The target is the archaeal large ribosomal subunit protein eL31.

Target sequence: MPDEQVYTIPLSDRRKAHKNKRASRAINMIKEFLENHMNTEEVKIDIDLNEKIWRNSASNPPSKIRVRALKRDDGVVEAYLAE

Starting nanobody, numbered sequentially along its chain: QVQLQESGGGLVQPGGSLRLSCAASGRTISGHIISWFRQAPGKEREFVATAFPRPSRNFYADSVQGRFTVSRDNAKNTVYLQMNSLKPEDTAVYYCAIYIVDTRTRAEDYWGQGTQVTVSS

The predicted pose of the binder on its target:
Amino acid sequence: MPDEQVYTIPLSDRRKAHKNKRASRAINMIKEFLENHMNTEEVKIDIDLNEKIWRNSASNPPSKIRVRALKRDDGVVEAYLAE
Amino acid sequence: QVQLQESGGGLVQPGGSLRLSCAASGRTISGHIISWFRQAPGKEREFVATAFPRPSRNFYADSVQGRFTVSRDNAKNTVYLQMNSLKPEDTAVYYCAIYIVDTRTRAEDYWGQGTQVTVSS
Repeated sequence: MPDEQVYTIPLSDRRKAHKNKRASRAINMIKEFLENHMNTEEVKIDIDLNEKIWRNSASNPPSKIRVRALKRDDGVVEAYLAE
Repeated sequence: QVQLQESGGGLVQPGGSLRLSCAASGRTISGHIISWFRQAPGKEREFVATAFPRPSRNFYADSVQGRFTVSRDNAKNTVYLQMNSLKPEDTAVYYCAIYIVDTRTRAEDYWGQGTQVTVSS
């Protein structure tokens, strides 16, 4: 089975990003978090997670998000929206 | 590198319609999120509508719900904003933006230069 972890990832640094850059900043914070915690250089963001972040950033972005991360045998981490 | 060019703006009477286009080059829009924003003189840029890869997920600001429709044509690499029942309050410069998320690179937002929409009697 792939290695699987659930994280609550802080996005509190969102205020450093210009309003127009909040979505990409949030995704990059998730990528950086998973790269560090799961020892990977490649993070695939699932479409549902991507849409959730964009929707949140367009209205009222959250300070943290729950992510289900699965590390594949080839080292790629897949990131999914957790409940 | 992605470049976006908005077009289709102009002067229109209240109650009229316009269709804005956002043509992308340098990268396919397929699978990416594209949003429309607008900025009226003296106001902050505000969200208008988002085109998701799955159209059932598209969503709109309350102020345009039911009047504006966003759509995409992947073959033409273009996103459209159909604006119906236009009001003077819709007067603004309209911008499109694309949100690029790849597995191997950092996410990036790219923005167009804007197109003017003026709604007046």

Every structure and binding outcome here is predicted from models of the target and binder together, rather than measured.

## Trial 1: Positions 58 and 99

We begin with Asn58Thr and Tyr99Phe in the binder, a pair expected to enhance affinity. Tyr99, in the CDR3 loop, hydrogen-bonds to the backbone of target Ala23 and lies against that residue, Ser24, Ile27, Asn50 and Trp54. Phenylalanine lacks the hydroxyl and keeps only the Trp54 contact. In CDR2, Thr58 grazes target Arg55, where asparagine had no lasting partner. These contacts don't readily explain the gain, but both swaps carry forward.

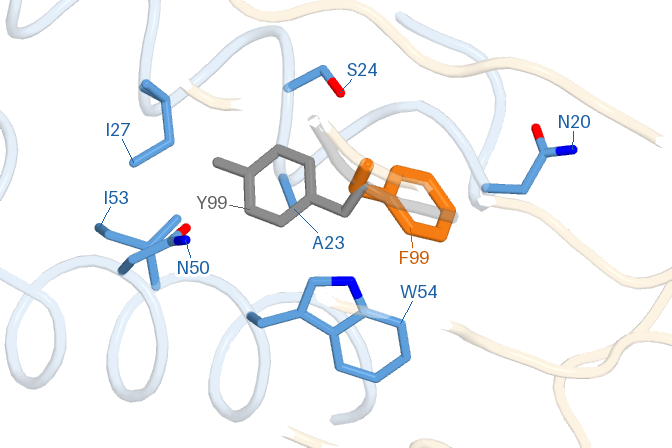
Tyr99Phe, with the old side chain in gray, the new one in orange, and target residues including Ala23, Ile27 and Trp54 in blue. Dashes in these pictures mark polar contacts in a single prediction; only those that persist from model to model count as bonds in the text.

## Trial 2: Positions 52 and 103

Next come Phe52Tyr and Thr103Met, which are expected to reduce affinity sharply relative to the best design so far. Binder Phe52 rests against Glu51, Trp54 and Arg55 on a target helix. Binder Thr103 lies along the target strand from Glu42 to Lys44, pairing backbone to backbone with Val43 and also hydrogen-bonding to Lys31. The variant cannot be placed reliably on the target, so we can't tell which site suffers.

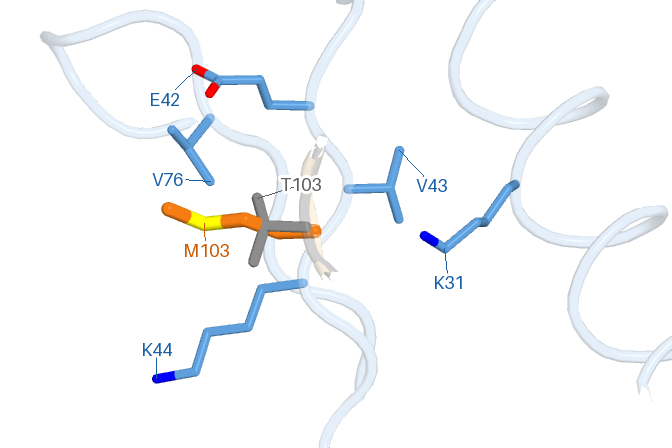
Thr103Met beside target Lys31, Glu42, Val43 and Lys44.

## Trial 3: Swaps across the loops

With Ile33Lys, Ser35Tyr, Thr58Gln and Arg106Asn, we expect greatly reduced affinity. Ile33 and Ser35, in CDR1, both touch target Trp54, while binder Arg106 forms a salt bridge with target Glu32. A charge and a bulky ring may be poor neighbors for that tryptophan. This is only an inference, since the model gives no dependable arrangement for the variant.

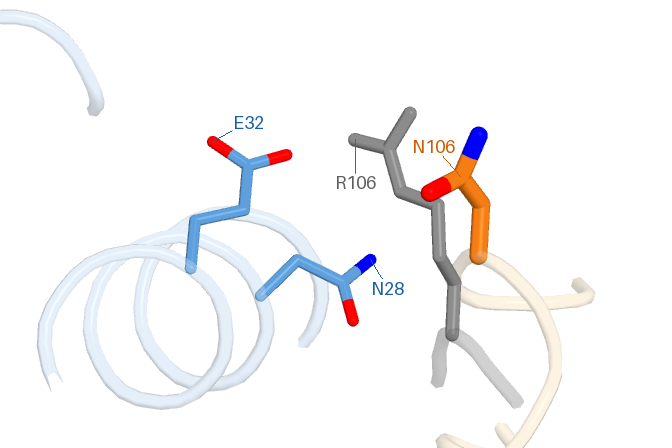
Arg106Asn near target Asn28 and Glu32, with the variant laid onto the earlier design's pose.

## Trial 4: Position 58 and CDR3

Together, Thr58Asn, Thr103Ser, Arg104Ser and Arg106Lys are expected to reduce affinity steeply. In the best design so far, Arg104 and Arg106 form salt bridges with target Glu42 and Glu32, respectively. Serine removes the charge at 104, while lysine keeps it at 106 in a different shape. The new contacts are uncertain, so we can't pin the loss on either bridge.

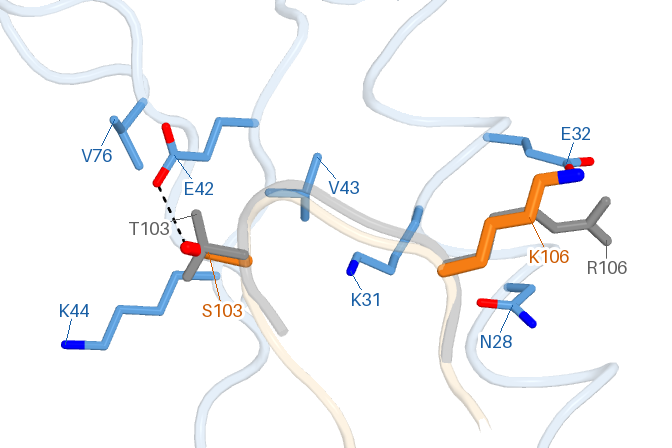
Thr103Ser and Arg106Lys with target Asn28, Lys31, Glu32 and Glu42.

## Trial 5: Positions 106 and 108

Now take Arg106Pro and Glu108Lys, both in CDR3. This combination is expected to enhance affinity. Proline gives up the salt bridge to target Glu32 and only brushes target Asn28, while neither residue at 108 makes a steady contact. Perhaps proline stiffens the loop in a useful shape, or lysine offsets the lost charge, but the contacts don't settle it. Both swaps join the best design so far.

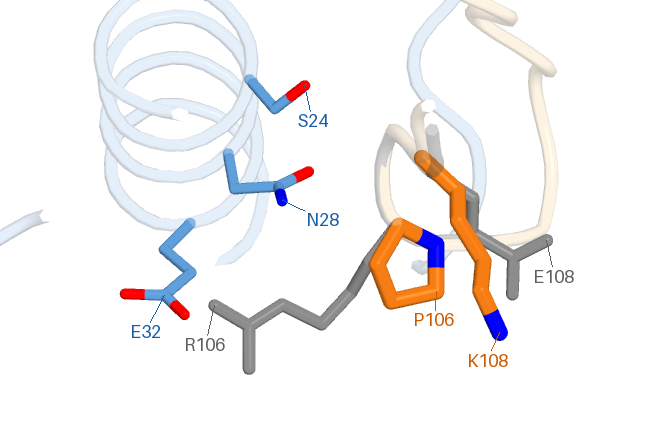
Arg106Pro and Glu108Lys with target Ser24, Asn28 and Glu32.

## Trial 6: Positions 54 and 101

For Arg54Gln and Val101Ala, the expectation is a large reduction in affinity. Binder Arg54 sits against target Ile47 and pairs with Asp48; glutamine keeps just a faint touch on Ile47. Binder Val101 nestles against target Ile27 and Ile45, whereas alanine hardly reaches Ile27. Binder Arg57 picks up a bridge to Asp48, but Phe52 and Phe59 lose their contacts with target Arg55 and Ala58. Lost charge and poorer hydrophobic filling could both contribute.

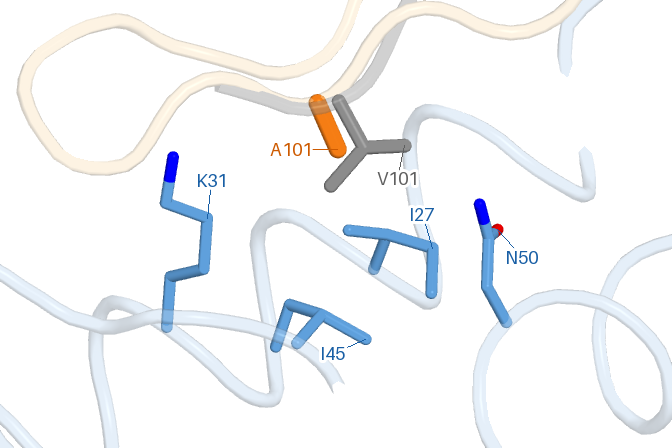
Val101Ala near target Ile27 and Ile45.

## Trial 7: Positions 103 and 104

Thr103Ser and Arg104Thr are expected to leave affinity about the same. Ser103 keeps the backbone pairing with target Val43, loses the hydrogen bond to Lys31 and gains one to Glu42. Thr104 still touches target Glu42, though the salt bridge is gone. That bridge therefore looks dispensable here, perhaps because the new hydrogen bond compensates. Neither swap is kept.

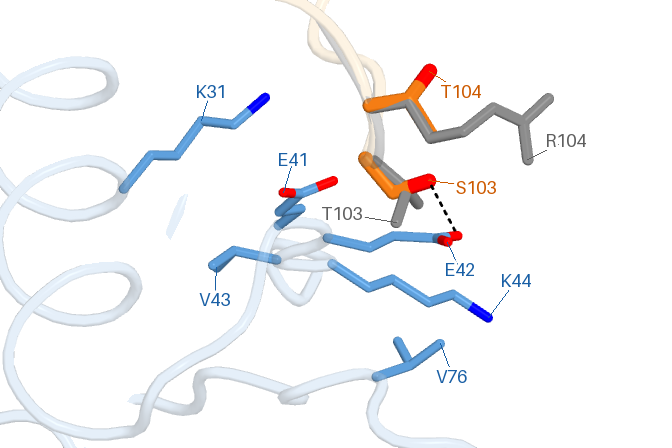
Thr103Ser and Arg104Thr alongside target Glu42, Val43 and Lys44.

## Trial 8: Positions 103 and 106

Combining Thr103Gln with Pro106Asn is expected to reduce affinity severely. Glutamine puts a longer side chain where the binder pairs with target Val43, and asparagine removes proline's backbone constraint near target Asn28. A looser loop is one possible cause, but with no trustworthy model of this complex, the reason stays open.

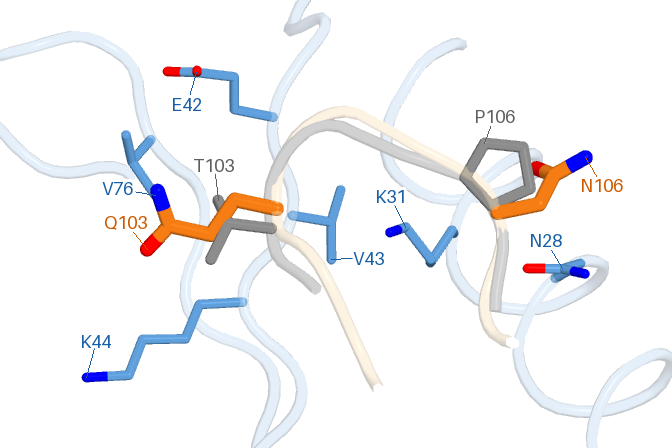
Thr103Gln and Pro106Asn with target Asn28, Lys31 and Val43.

## Trial 9: Positions 59 and 102

Here the swaps are Phe59Tyr and Asp102Asn, and they are expected to reduce affinity. Phe59, in CDR2, leans on target Arg55 and Ala58; tyrosine loses Ala58 and only skims Arg55. Binder position 102 keeps its hydrogen bond to target Lys31, which comes from the backbone. The visible change points toward the added hydroxyl, although removing a negative charge near that lysine could matter too.

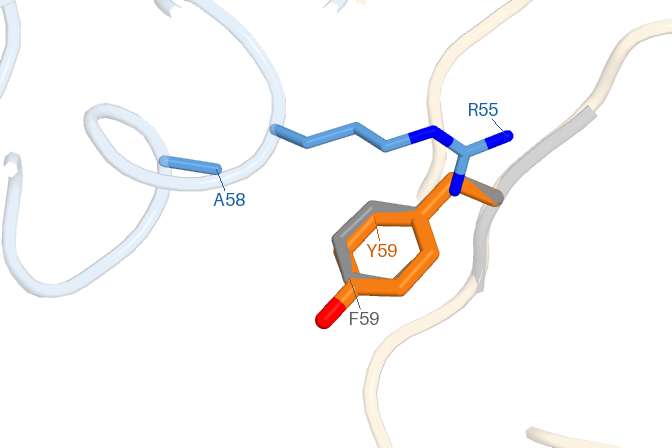
Phe59Tyr next to target Arg55 and Ala58.

## Trial 10: CDR2 and position 107

Thr50Asn, Arg54Pro, Arg57Thr and Ala107Pro arrive together and are expected to reduce affinity greatly. The swaps remove the arginines that pair with target Asp48 and Glu51, and alter a light contact with target Trp54. Binder Ala107 also hydrogen-bonds through its backbone to target Asn28, which proline, having no amide hydrogen, might disrupt. These remain possibilities, because the variant's placement is unresolved.

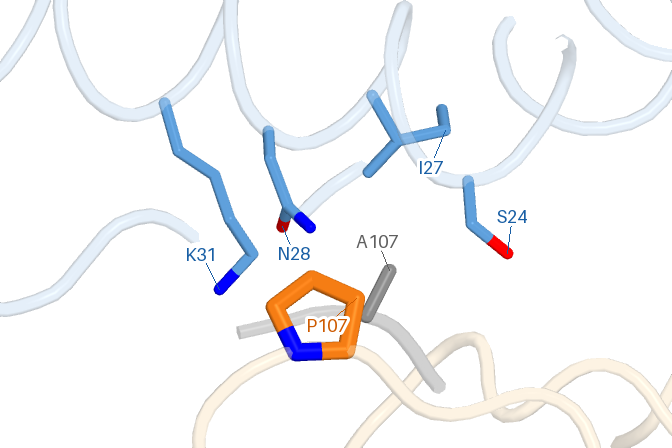
Ala107Pro near target Ser24, Ile27 and Asn28, with the variant superimposed on the earlier design's pose.

## Trial 11: Positions 52 and 103

With Phe52Asp and Thr103Trp, a major reduction in affinity is expected. Aspartate replaces the ring lying on the target helix and brings a negative charge close to target Glu51. Trp103 keeps the backbone pairing with target Val43 and touches Lys44 and Val76, but loses Lys31 and Glu42. Elsewhere, binder Arg57 gains a bridge to target Asp48, and binder Phe59 leaves target Ala58. Repulsion and lost packing at 52 make a plausible explanation, though that swap isn't tested alone.

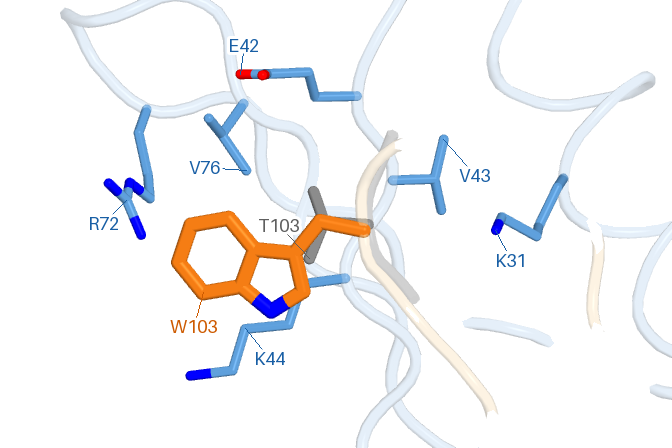
Thr103Trp among target Val43, Lys44, Arg72 and Val76.

## Trial 12: Positions 58 and 101

We turn to Thr58Asp and Val101Trp, which are expected to reduce affinity substantially. Binder Thr58 has only a glancing contact with target Arg55, while Val101 fits against target Ile27 and Ile45. We have no reliable view of the new contacts. Still, since the alanine variant also fares badly, this patch may suit a medium-sized hydrophobic side chain.

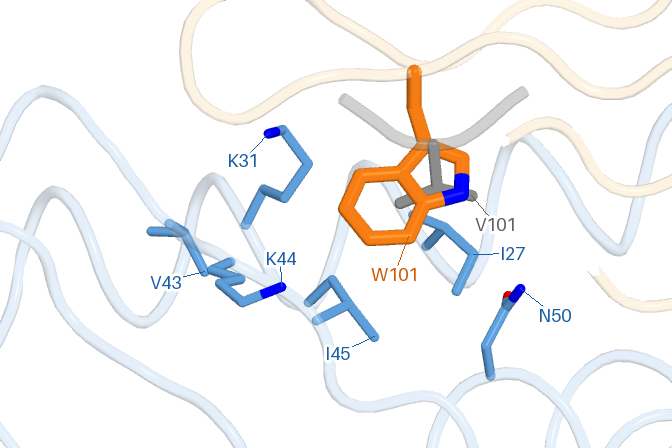
Val101Trp beside target Ile27, Lys31 and Ile45.

## Trial 13: Positions 57 and 107

Arg57His plus Ala107Thr is expected to reduce affinity by a wide margin. Histidine avoids arginine's like-charge approach to target Arg55, but trades the salt bridge with target Glu51 for a hydrogen bond and packing. Thr107 adds a hydrogen bond to target Asn28 and loses contact with Ile27. Nearby, binder Thr103 lets go of target Lys31 and Glu42. The new hydrogen bonds apparently don't repay what is lost.

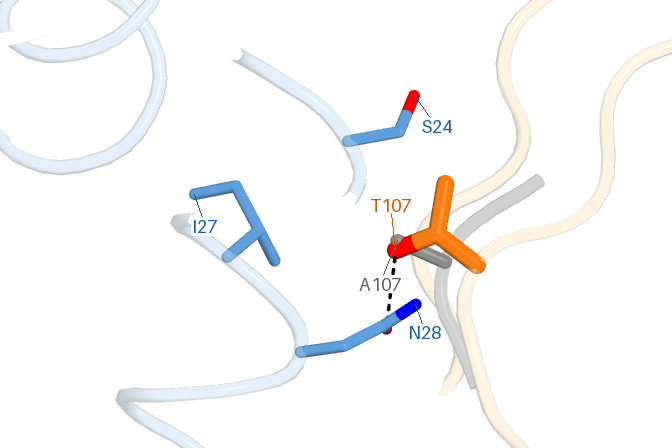
Ala107Thr with target Ser24, Ile27 and Asn28.

## Trial 14: Positions 35 and 103

For Ser35Tyr with Thr103Asn, we expect strongly reduced affinity. The small binder Ser35 sits against target Trp54, and Thr103 lines the target strand. The model finds no convincing fit for the variant. Both trials containing Ser35Tyr go badly, which is consistent with crowding at the tryptophan, but each includes other changes.

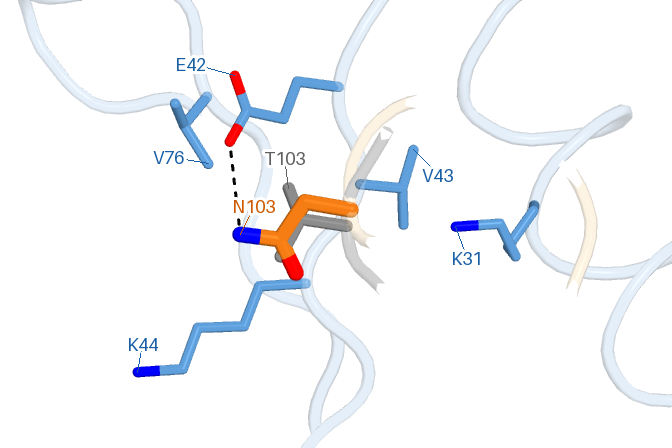
Thr103Asn near target Glu42, Val43 and Lys44.

## Trial 15: Position 52 and CDR3

Consider Phe52Lys, Val101Tyr, Arg104Tyr and Pro106Tyr. The set is expected to reduce affinity drastically. It removes the ring beside target Trp54 and adds large rings to CDR3, including one where valine meets target Ile27 and Ile45. Either change could spoil the fit, though the resulting contacts can't be assigned with confidence.

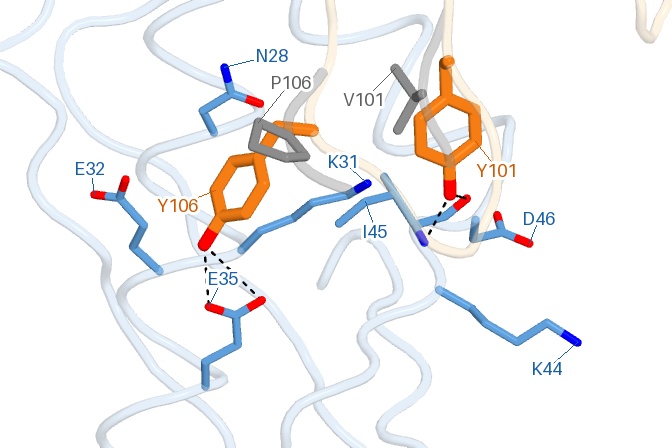
Val101Tyr and Pro106Tyr with target Asn28, Lys31, Glu32 and Ile45.

## Trial 16: Positions 50, 52, 108 and 109

Introducing Thr50Trp, Phe52Asn, Lys108Ser and Asp109Tyr is expected to reduce affinity heavily. Near target Trp54, binder position 50 becomes much bulkier while 52 loses its ring. Lys108 has no steady partner, but replacing Asp109 removes the charge that pairs with target Lys21. No clear binding geometry emerges to help separate these effects.

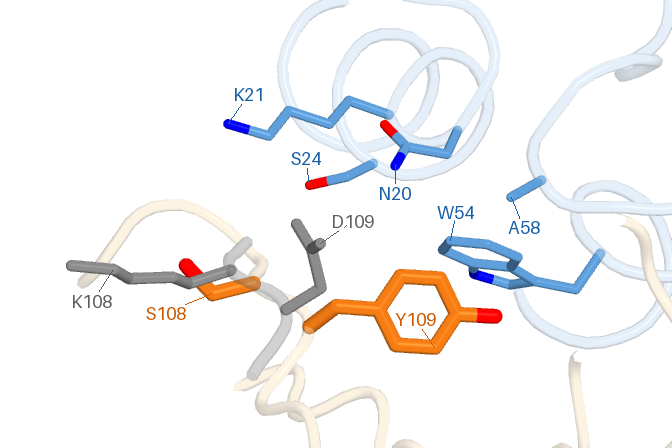
Asp109Tyr and Lys108Ser with target Asn20, Lys21 and Ser24.

## Trial 17: Positions 34, 56, 103 and 105

Now we have Ile34Met, Ser56Gly, Thr103Arg and Thr105Phe, which together are expected to enhance affinity. Binder positions 34 and 56 make no lasting target contact before or after. Arg103 preserves the backbone hydrogen bonds to target Lys31 and Val43 and still lies against Lys44, although it loses Glu42 and nears the like-charged Arg72. Phe105 keeps its own backbone bond to target Lys31. The contacts show no obvious source for the gain, so no single swap earns the credit. All four are kept.

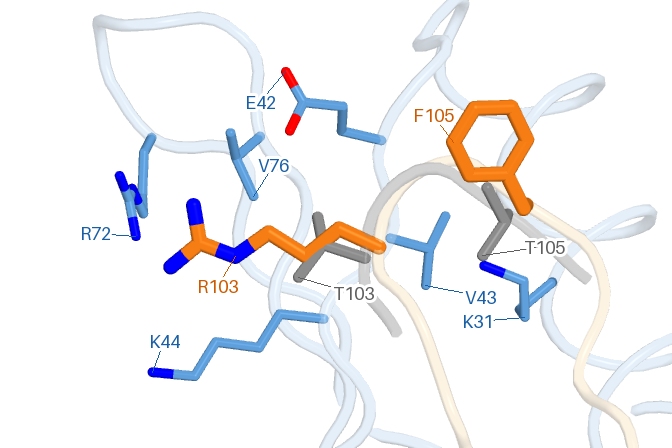
Thr103Arg and Thr105Phe with target Lys31, Val43, Lys44 and Arg72.

## What the predictions favor

The best design overall carries Ile34Met, Ser56Gly, Asn58Thr, Tyr99Phe, Thr103Arg, Thr105Phe, Arg106Pro and Glu108Lys. Together they are expected to enhance affinity greatly over the start, with moderate confidence in the modeled interface.

Final sequence: QVQLQESGGGLVQPGGSLRLSCAASGRTISGHIMSWFRQAPGKEREFVATAFPRPGRTFYADSVQGRFTVSRDNAKNTVYLQMNSLKPEDTAVYYCAIFIVDRRFPAKDYWGQGTQVTVSS

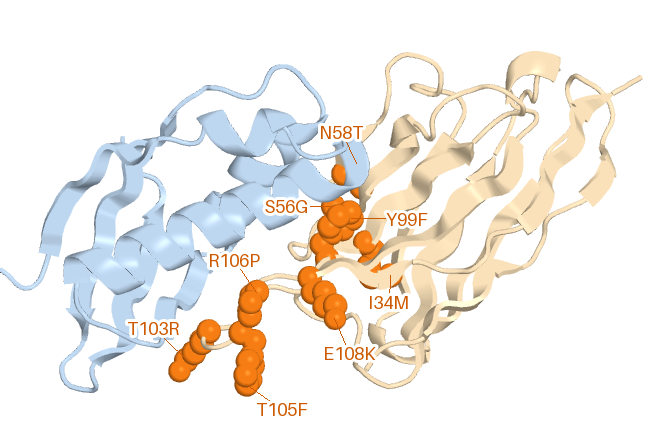
The whole final complex, with the target in pale blue, the binder in pale orange, and side chains that differ from the start as orange spheres.

So what does this target want? Around its Trp54, the predictions favor binder phenylalanines at 37, 47, 52 and 99, together with Ile33 and small side chains at 35 and 50. Nearby, they favor Phe59 against target Ala58. They also favor complementary charges: binder Arg54, Arg57 and Asp109 facing target Asp48, Glu51 and Lys21.

In CDR3, the preferred designs keep compact hydrophobic residues, with Val101 against target Ile27 and Ile45, and Ala107 against Ile27. The loop's backbone supplies hydrogen bonds to target Asn28, Lys31 and Val43. Side chains from 103 to 106 have some freedom, and threonine, serine or arginine can serve at 103, depending on the accompanying swaps.

Because the swaps always come in groups, the cautions are inferences. The predictions lean against replacing Phe52, crowding positions 35 and 50, shrinking or enlarging Val101, enlarging Ala107, and giving up the CDR2 arginines that meet the target's acidic residues.